Antibody variants against a Campylobacter plasmid addiction poison protein

The target is the poison protein of a plasmid addiction system from Campylobacter. Its binding site combines loops and strands, with aromatic side chains set among charged, mostly basic ones.

Target sequence: MSYKLEFDSNVTKDFKLIGKNEAKNILAFLENFIQDFNEELEKQLLINERLKALKGEWYGFYRLKYRSFRVIYKKEKEKLVIFVVRVGNRKNVYK

Starting antibody Fv: VH: QVQLVQSGAEVKKPGASVKVSCKASGYTFTDASMHWVRQAPGQGLEWMGRIFLKFGDTKYAPRLQDRVTMTRDTSTSTVYMELSSLRSEDTAVYYCARFGLDGSKPVYWGQGTTVTVSS VL: DVVMTQSPLSLPVTLGQPASISCKSSQSLVDDEDHTFLNWFQQRPGQSPRRLIYEASNRASGVPDRFSGSGSGTDFTLKISRVEAEDVGVYYCMQSLEYPVTFGQGTRLEIK

In silico complex, binder last:
């Protein structure tokens, strides 16, 4: 069983703010992430804090670190989808 | 501009159920969560739960978890809160409140719906 | 559940004078990303609540600059630099770090 990436329509604006070169790097990272994604990888990423379950208004979402960037996603287990809702640096991604 | 309009006041007997609606207008419905907060007469605010409008998943206050159900209809931009097995202590004003996914987004409140539970 | 404790619960104030409301949480409201999950709400008589402050210190859109929030961790303060007649109402702090979301008891601000 493999998960697929999907992107919220608002992520296009996020990538525009980030810039073309960094957006390409983030997309390559996410493609590798999704290819290897399973529950064991998820557990390991939670343990090493590269992945974190968010709290507050973001409860039910996850934050994945990549260099200085954060990817916020929702896992739709029934559909086997990782749905990316935001991408940005630490300062901007939660806005 | 943006409005949340709730259904009208309800009078119920103990043991009944009530379903309150909250209709959004003037705003894109799906990039937010809808919270329900109630206020008994002369009392403070009590959080009941929330629903993500795009995804439909819910989180409820533990003390109400067995009796509350929240749903949404994206085609009509409406959220529903149903509270079952009503008791006199459920008499309150029930508010819907729309939060964006980050704190900088405006918060909108419905006008409140009075639910009275009496025998 | 995170307990939110406000003081005072009743706050009579002379018009034009400052007012200060304390809110204390039973645990820290700051997460590892340095976000603070503390909000302040105002409820005028007969009205729905409105948000004044988010993340402890940020004024919500349309809120006058006489309102300010401060604090971190477990101790938070809402200040009104010069109380006006329209400031009468009940003020609530709210934490959203942990579910269930919880409010303070409320502080009734009145003009004396």
């Amino acid at each position: 069983m493999s998960y697929k990436l999907e992107f919220d329509s608002n992520v296009t604006k996020d990538f525009k703010l980030i810039g073309k070169n960094e957006a390409k790097n983030i997309l390559a990272f996410l493609e590798n992430f999704i290819q290897d994604f399973n529950e064991e990888l998820e557990k390991q990423l939670l343990i090493n804090e590269r992945l974190k379950a968010l709290k507050g208004e973001w409860y039910g979402f996850y934050r994945l670190k990549y260099r200085s960037f954060r990817v916020i996603y929702k896992k739709e287990k029934e559909k086997l989808v990782i749905f990316v809702v935001r991408v940005g640096n630490r300062k901007n991604v939660y806005k | 501009q943006v409005q949340l309009v709730q259904s009208g006041a309800e009078v119920k007997k103990p043991g009944a159920s009530v379903k309150v609606s909250c209709k959004a207008s003037g705003y894109t419905f799906t990039d937010a969560s809808m919270h329900w907060v109630r206020q008994a007469p002369g009392q403070g605010l009590e959080w009941m739960g929330r629903i993500f409008l795009k995804f439909g998943d819910t989180k409820y206050a533990p003390r109400l978890q067995d009796r509350v159900t929240m749903t949404r209809d994206t085609s009509t931009s409406t959220v529903y809160m149903e509270l079952s097995s009503l008791r006199s202590e459920d008499t309150a004003v029930y508010y819907c409140a729309r939060f964006g996914l980050d704190g900088s987004k405006p918060v909108y409140w419905g006008q409140g719906t009075t639910v009275t539970v009496s025998s | 559940d995170v307990v939110m404790t406000q003081s005072p619960l009743s706050l009579p104030v002379t018009l034009g004078q400052p007012a200060s409301i304390s809110c204390k949480s039973s645990q820290s409201l700051v997460d590892d990303e340095d976000h603070t999950f503390l909000n302040w709400f105002q409820q005028r008589p007969g009205q729905s609540p409105r948000r004044l402050i988010y993340e402890a210190s940020n004024r919500a859109s349309g809120v006058p600059d006489r309102f300010s929030g401060s604090g971190s961790g477990t101790d938070f303060t809402l200040k009104i630099s010069r109380v006006e007649a329209e400031d009468v109402g009940v003020y609530y702090c709210m934490q959203s770090l942990e579910y269930p979301v919880t409010f303070g008891q409320g502080t009734r601000l009145e003009i004396k």

The prefixes H: and L: mark the binder's heavy and light chains, and unprefixed residues belong to the target. Numbering is sequential along each chain and follows no antibody scheme.

Both chains meet the target loop from Lys55 to Phe61. CDR-H2 also reaches Asp8, Lys74 and Phe83, while acidic residues in CDR-L1 face Lys52, Arg63, Arg70 and Arg90. Every structure, gain, loss and tie here is computed rather than measured. Each trial mutates the baseline, the best design so far, and only a variant that scores above it is carried forward.

Trial 1. Tyrosine goes in place of H:Lys105, a CDR-H3 residue that only grazes Lys95. The variant scores below the baseline. The tyrosine cannot be placed reliably in the model, so contacts do not explain the loss.

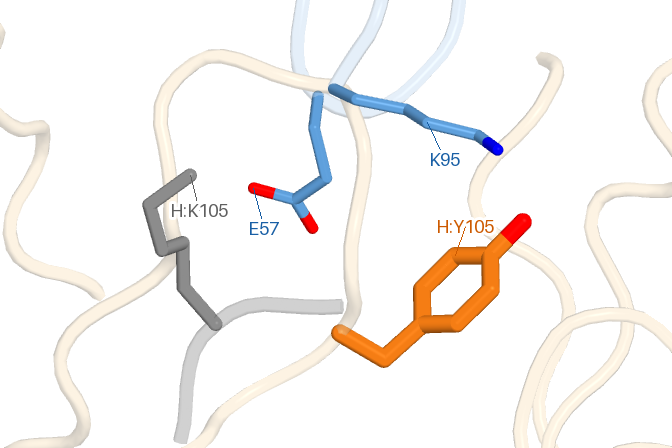
Tyrosine (orange) in place of H:Lys105 (gray), with the variant laid onto the earlier design's pose and target Glu57 and Lys95 in blue. These views use one predicted model apiece and draw its polar contacts as dashes; the text counts only contacts that most of the models share.

Trial 2. The mutation is asparagine in place of L:Ser96 in CDR-L3, whose backbone hydrogen-bonds to the backbone of Gly56. It is predicted to be advantageous and joins the baseline. The asparagine only brushes Gly56 and Glu57, but H:Ser33 and H:His35 gain hydrogen bonds to Glu57, while some heavy-chain contacts with Tyr59, Phe61 and Phe83 lapse. The benefit may be indirect, arising as the interface resettles around Glu57.

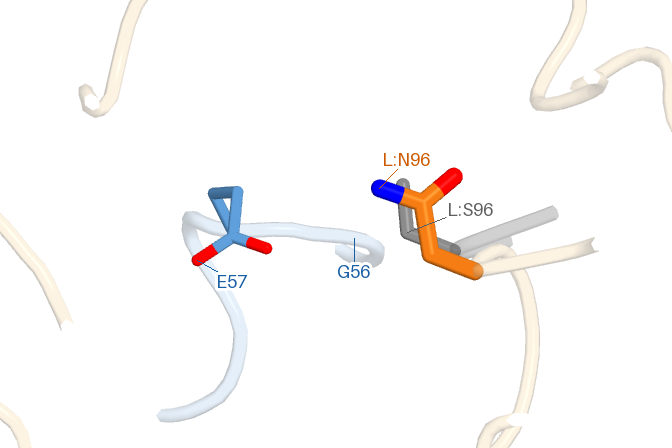
Asparagine in place of L:Ser96, with target Gly56 and Glu57.

Trial 3. Asparagine is tried in place of L:Tyr99, which rests against Tyr59. The mutation is predicted to be tolerated, with no gain, so tyrosine stays. Contact with Tyr59 becomes faint, while L:Asn96 gains hydrogen bonds to Glu57 and the Gly56 backbone. These bonds may offset the lost packing.

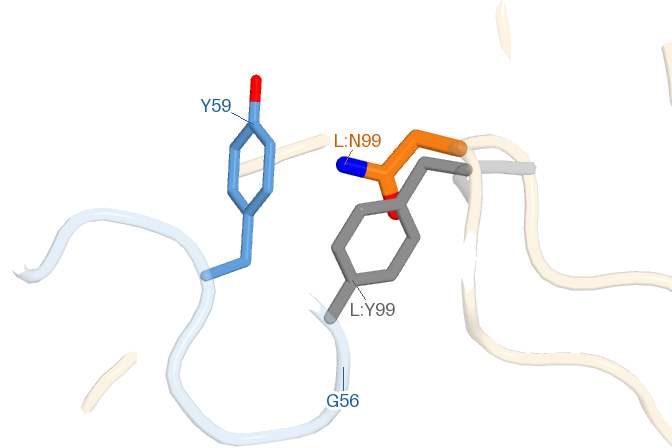
Asparagine in place of L:Tyr99, with target Gly56 and Tyr59.

Trial 4. CDR-H3 receives tyrosine in place of H:Phe99, whose ring lies against Glu57. This variant is predicted to bind worse. The new ring still meets Glu57, and L:Leu97 gains a backbone hydrogen bond with Gly56, so the contacts offer no clear reason why the added hydroxyl is costly.

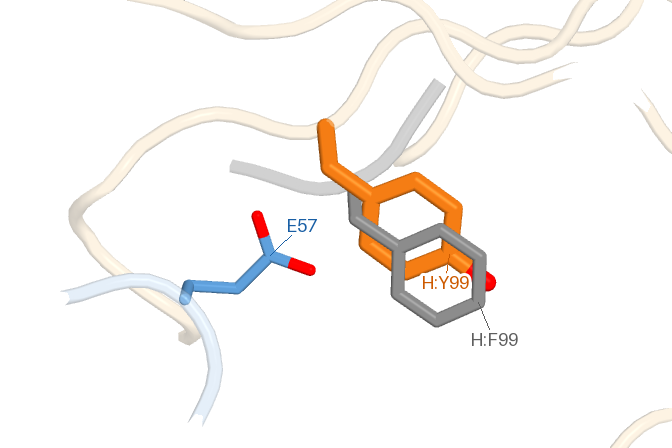
Tyrosine in place of H:Phe99, beside target Glu57.

Trial 5. Proline goes in place of H:Gly103, which has no consistent contact with the target. The variant scores above the baseline and replaces it. Proline packs against Glu57, which trades its hydrogen bonds with H:Ser33 and H:His35 for a salt bridge with the framework residue L:Arg51. H:Arg50 bonds to the Tyr59 backbone again, and L:Asn96 to that of Gly56. Proline restricts a backbone that glycine leaves flexible, so it may steady CDR-H3 as well as add contact surface.

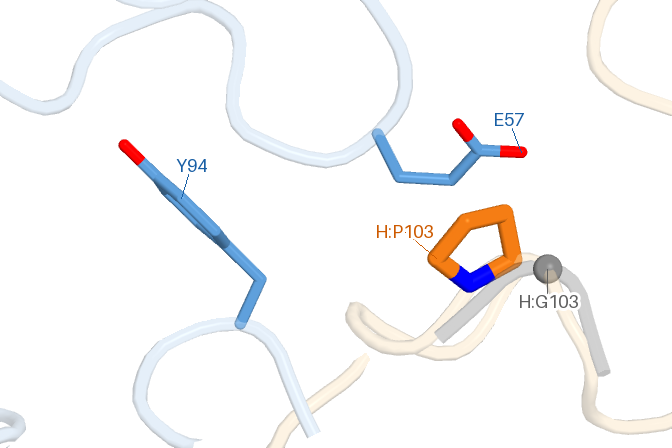
Proline in place of H:Gly103, with target Glu57 and Tyr94.

Trial 6. Phenylalanine is put in place of H:Leu101, which sits against Trp58 and Phe61 and makes a backbone hydrogen bond to Trp58. The variant scores level with the baseline, and leucine stays. Phenylalanine preserves these interactions and also reaches Glu57, suggesting that either hydrophobic side chain covers this aromatic patch adequately.

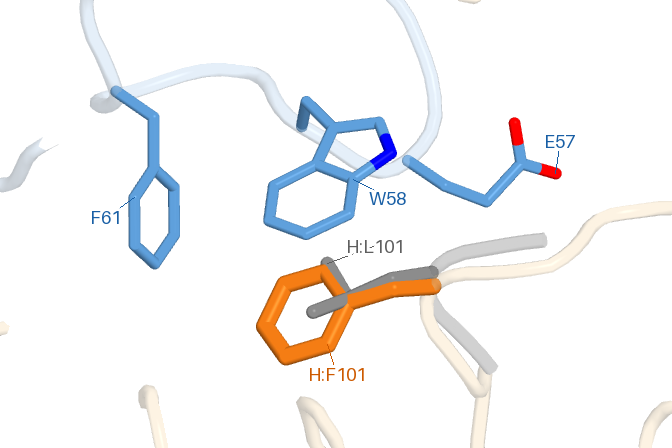
Phenylalanine in place of H:Leu101, with target Glu57, Trp58 and Phe61.

Trial 7. CDR-H2 receives tyrosine in place of H:Phe55, which nestles among Phe61, Lys74 and Phe83. The mutation is predicted to be damaging. Tyrosine keeps those neighbours, reaches Val85 and hydrogen-bonds to Asp8, but elsewhere the salt bridge from L:Arg51 to Glu57 disappears. A hydroxyl must shed water to enter a packed site, and the new bond may not repay that cost.

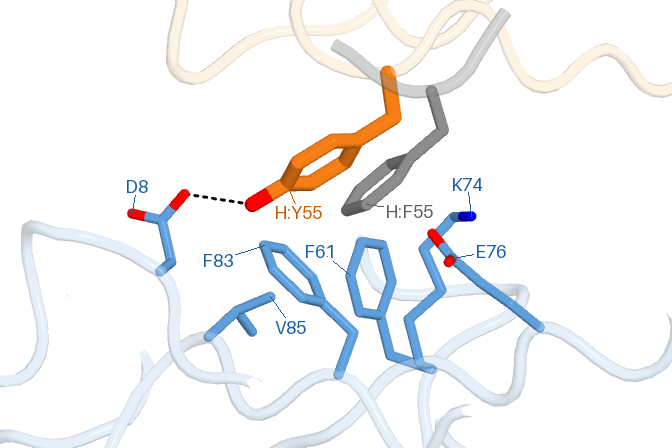
Tyrosine in place of H:Phe55, with target Asp8, Phe61, Lys74, Phe83 and Val85.

Trial 8. Tyrosine is tried in place of H:Lys54, the salt-bridge partner of Asp8. The variant scores far below the baseline. Tyrosine hydrogen-bonds to Glu6 and leans on Phe83, but the salt bridge is gone, H:Phe55 loses Phe61, and H:Arg50 releases the Tyr59 backbone. The charge pair probably helps hold CDR-H2 in position, which a neutral ring does less well.

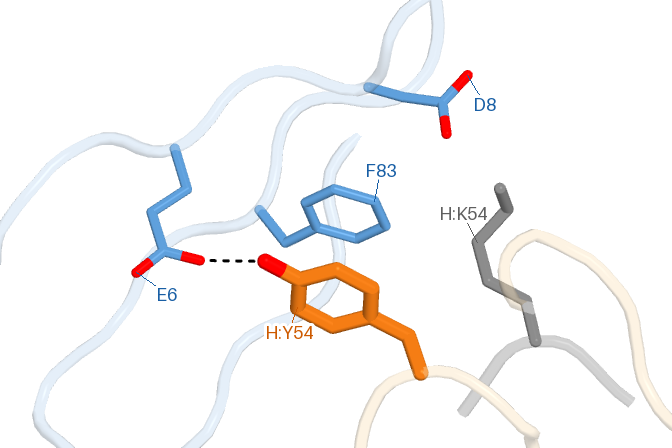
Tyrosine in place of H:Lys54, with target Glu6, Asp8 and Phe83.

Trial 9. The mutation is tyrosine in place of H:Asp102, which lies against Lys95. Predicted binding is worse. The ring touches Trp58, Tyr94 and Lys95 and hydrogen-bonds to Arg86, so a broader footprint is no guarantee of improvement. Losing a negative charge beside a basic part of the target may outweigh the added packing.

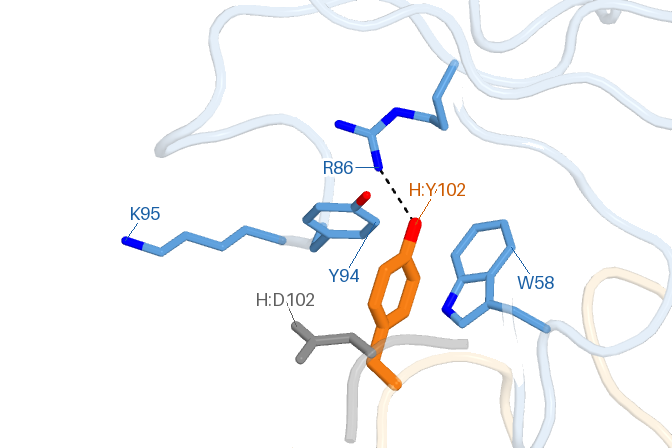
Tyrosine in place of H:Asp102, with target Trp58, Arg86, Tyr94 and Lys95.

Trial 10. Lysine goes in place of L:Asn96, which fits against Gly56 and shares a backbone hydrogen bond with it. The variant scores below the baseline. Lysine forms a salt bridge with Glu57 but gives up the Gly56 contacts, and L:Arg51 loses its own bridge to Glu57. The new charge pair seems merely to displace an existing one, at the expense of backbone fit.

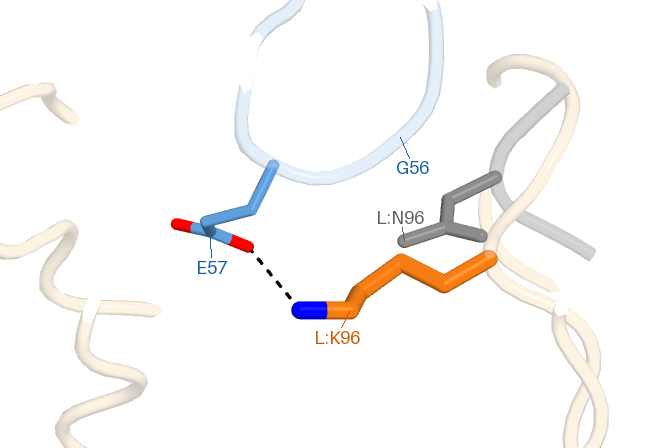
Lysine in place of L:Asn96, with target Gly56 and Glu57.

Trial 11. Leucine is put in place of L:Tyr99, the ring that rests on Tyr59. This variant is predicted to bind worse. Leucine still packs against Tyr59, and H:Lys54 gains contact with Phe83, leaving the loss unexplained. Since asparagine is tolerated here, hydrophobic contact alone does not appear to govern this position.

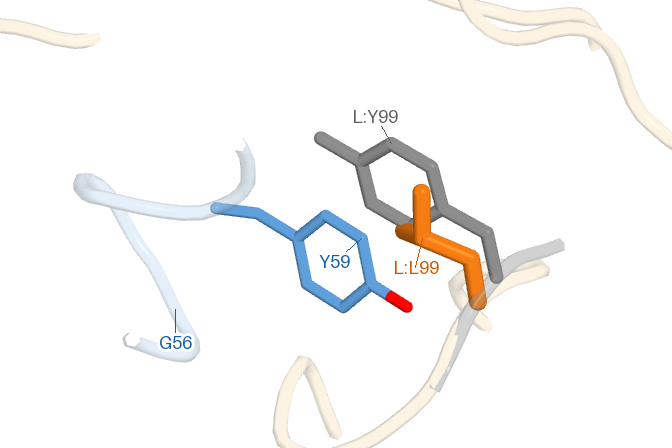
Leucine in place of L:Tyr99, with target Gly56 and Tyr59.

Trial 12. Glutamate is tried in place of L:Asn96, which contacts Gly56 through packing and a backbone hydrogen bond. The prediction is that the mutation is damaging. The backbone bond survives, but the new carboxylate lies close to Glu57, which again loses its salt bridge with L:Arg51. Repulsion is a likely cause, and together with the lysine result it suggests that a neutral side chain fits best.

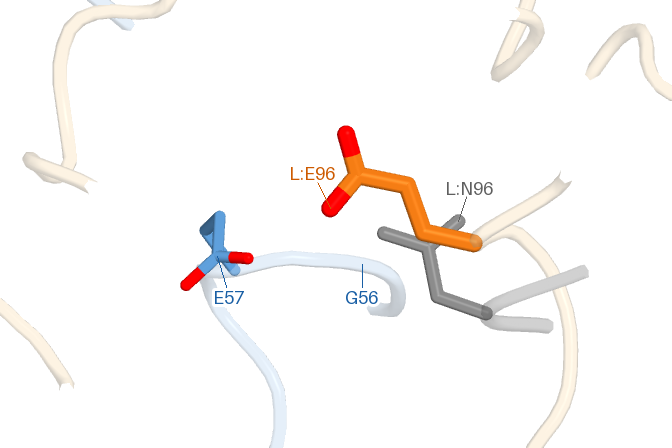
Glutamate in place of L:Asn96, with target Gly56 and Glu57.

Trial 13. Two mutations come together: leucine in place of H:Phe52, which touches Phe61, and glutamine in place of L:Leu97, which touches Lys55. The pair scores far above the baseline, and both are carried forward. H:Leu52 meets Phe61 and Lys74, while L:Gln97 only skims Lys55, Gly56 and Tyr59. In addition, H:Asp57 packs against Lys74 and L:Asn96 hydrogen-bonds to Glu57. The smaller leucine may let CDR-H2 settle closer, and glutamine may suit a partly exposed position, but neither mutation is tested alone, so the credit cannot be divided.

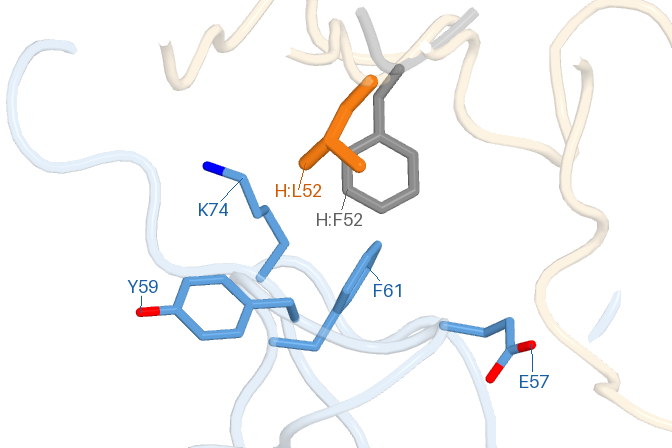
Leucine in place of H:Phe52, with target Glu57, Tyr59, Phe61 and Lys74.

Trial 14. Two mutations come together: tyrosine in place of H:Phe55 and aspartate in place of L:Glu33. The phenylalanine contacts Phe61, Lys74, Glu76 and Phe83, while the glutamate pairs with Arg63 and Arg70 and hydrogen-bonds to Tyr94. The variant is predicted to bind worse. H:Tyr55 again bonds to Asp8, and the shorter L:Asp33 pairs with Lys52 and Arg63, giving up Arg70 and Tyr94. H:Leu52, H:Leu101 and H:Pro103 each lose packing. Tyrosine alone is unfavorable in trial 7 and probably contributes here, whereas the aspartate's share is unknown.

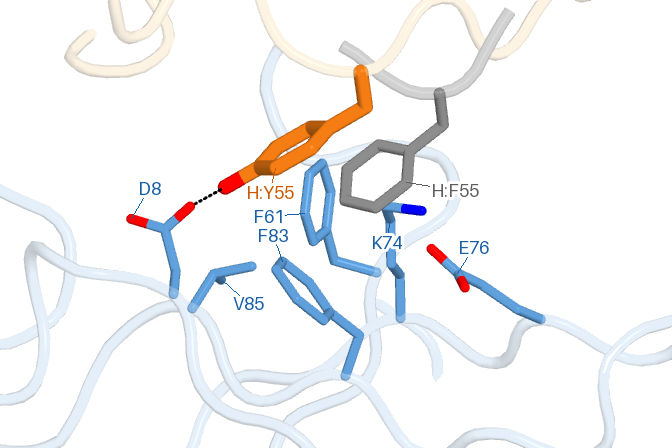
Tyrosine in place of H:Phe55, among target Asp8, Phe61, Lys74, Glu76, Phe83 and Val85.

Trial 15. Tyrosine goes in place of L:Gln97, which has only glancing contact with Lys55, Gly56 and Tyr59. The mutation is predicted to be neutral, so glutamine stays. The ring lies against Lys55, and Arg63 switches its salt bridge from L:Glu33 to L:Asp32. Firmer packing on Lys55 appears to add little.

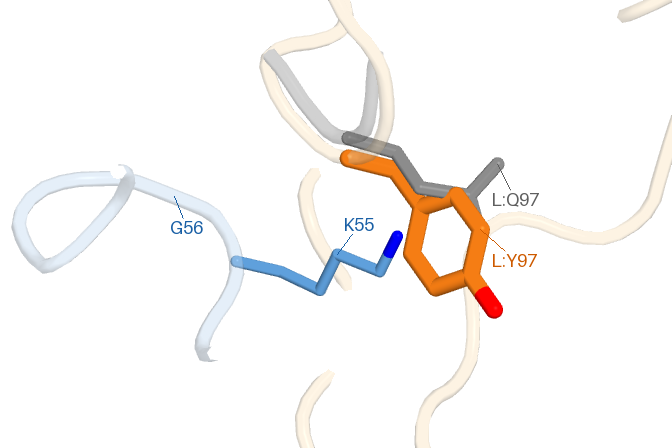
Tyrosine in place of L:Gln97, with target Lys55 and Gly56.

The best design overall comes from trial 13 and is predicted to bind far better than the start, with a confidently modelled interface. It carries leucine in place of H:Phe52, proline in place of H:Gly103, asparagine in place of L:Ser96 and glutamine in place of L:Leu97.

Final design: VH: QVQLVQSGAEVKKPGASVKVSCKASGYTFTDASMHWVRQAPGQGLEWMGRILLKFGDTKYAPRLQDRVTMTRDTSTSTVYMELSSLRSEDTAVYYCARFGLDPSKPVYWGQGTTVTVSS VL: DVVMTQSPLSLPVTLGQPASISCKSSQSLVDDEDHTFLNWFQQRPGQSPRRLIYEASNRASGVPDRFSGSGSGTDFTLKISRVEAEDVGVYYCMQNQEYPVTFGQGTRLEIK

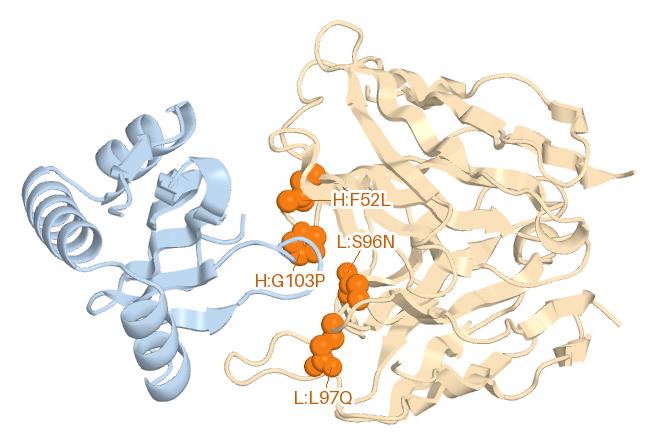
The whole final complex, with the target pale blue, the binder pale orange and side chains that differ from the start as orange spheres.

The predictions favor a binder that fits closely around the target loop from Lys55 to Phe61. That means a neutral amide at L:Asn96 beside Gly56, H:Phe99 and H:Pro103 against Glu57, and a positive partner for that glutamate in L:Arg51. Leucine or phenylalanine at H:101 covers Trp58 and Phe61. Tyrosine and asparagine serve about equally at L:99, as do glutamine and tyrosine at L:97.

In CDR-H2, the predictions favor a positive H:Lys54 facing Asp8 and a nonpolar ring at H:Phe55, with H:Leu52 supported only jointly with the mutation at L:97. The modelled interface also matches the target's basic residues with acidic ones: H:Asp57 to Lys74, L:Asp31 and L:Asp32 to Lys52, L:Glu33 to Arg63 and Arg70, and L:Glu98 to Lys55, although none of these is tested alone.

The predictions disfavor either charge at L:96, leucine at L:99, and tyrosine at H:55, H:99, H:102, H:105 and especially H:54. On this target, they tend to reward matched charges and a snug fit over added bulk.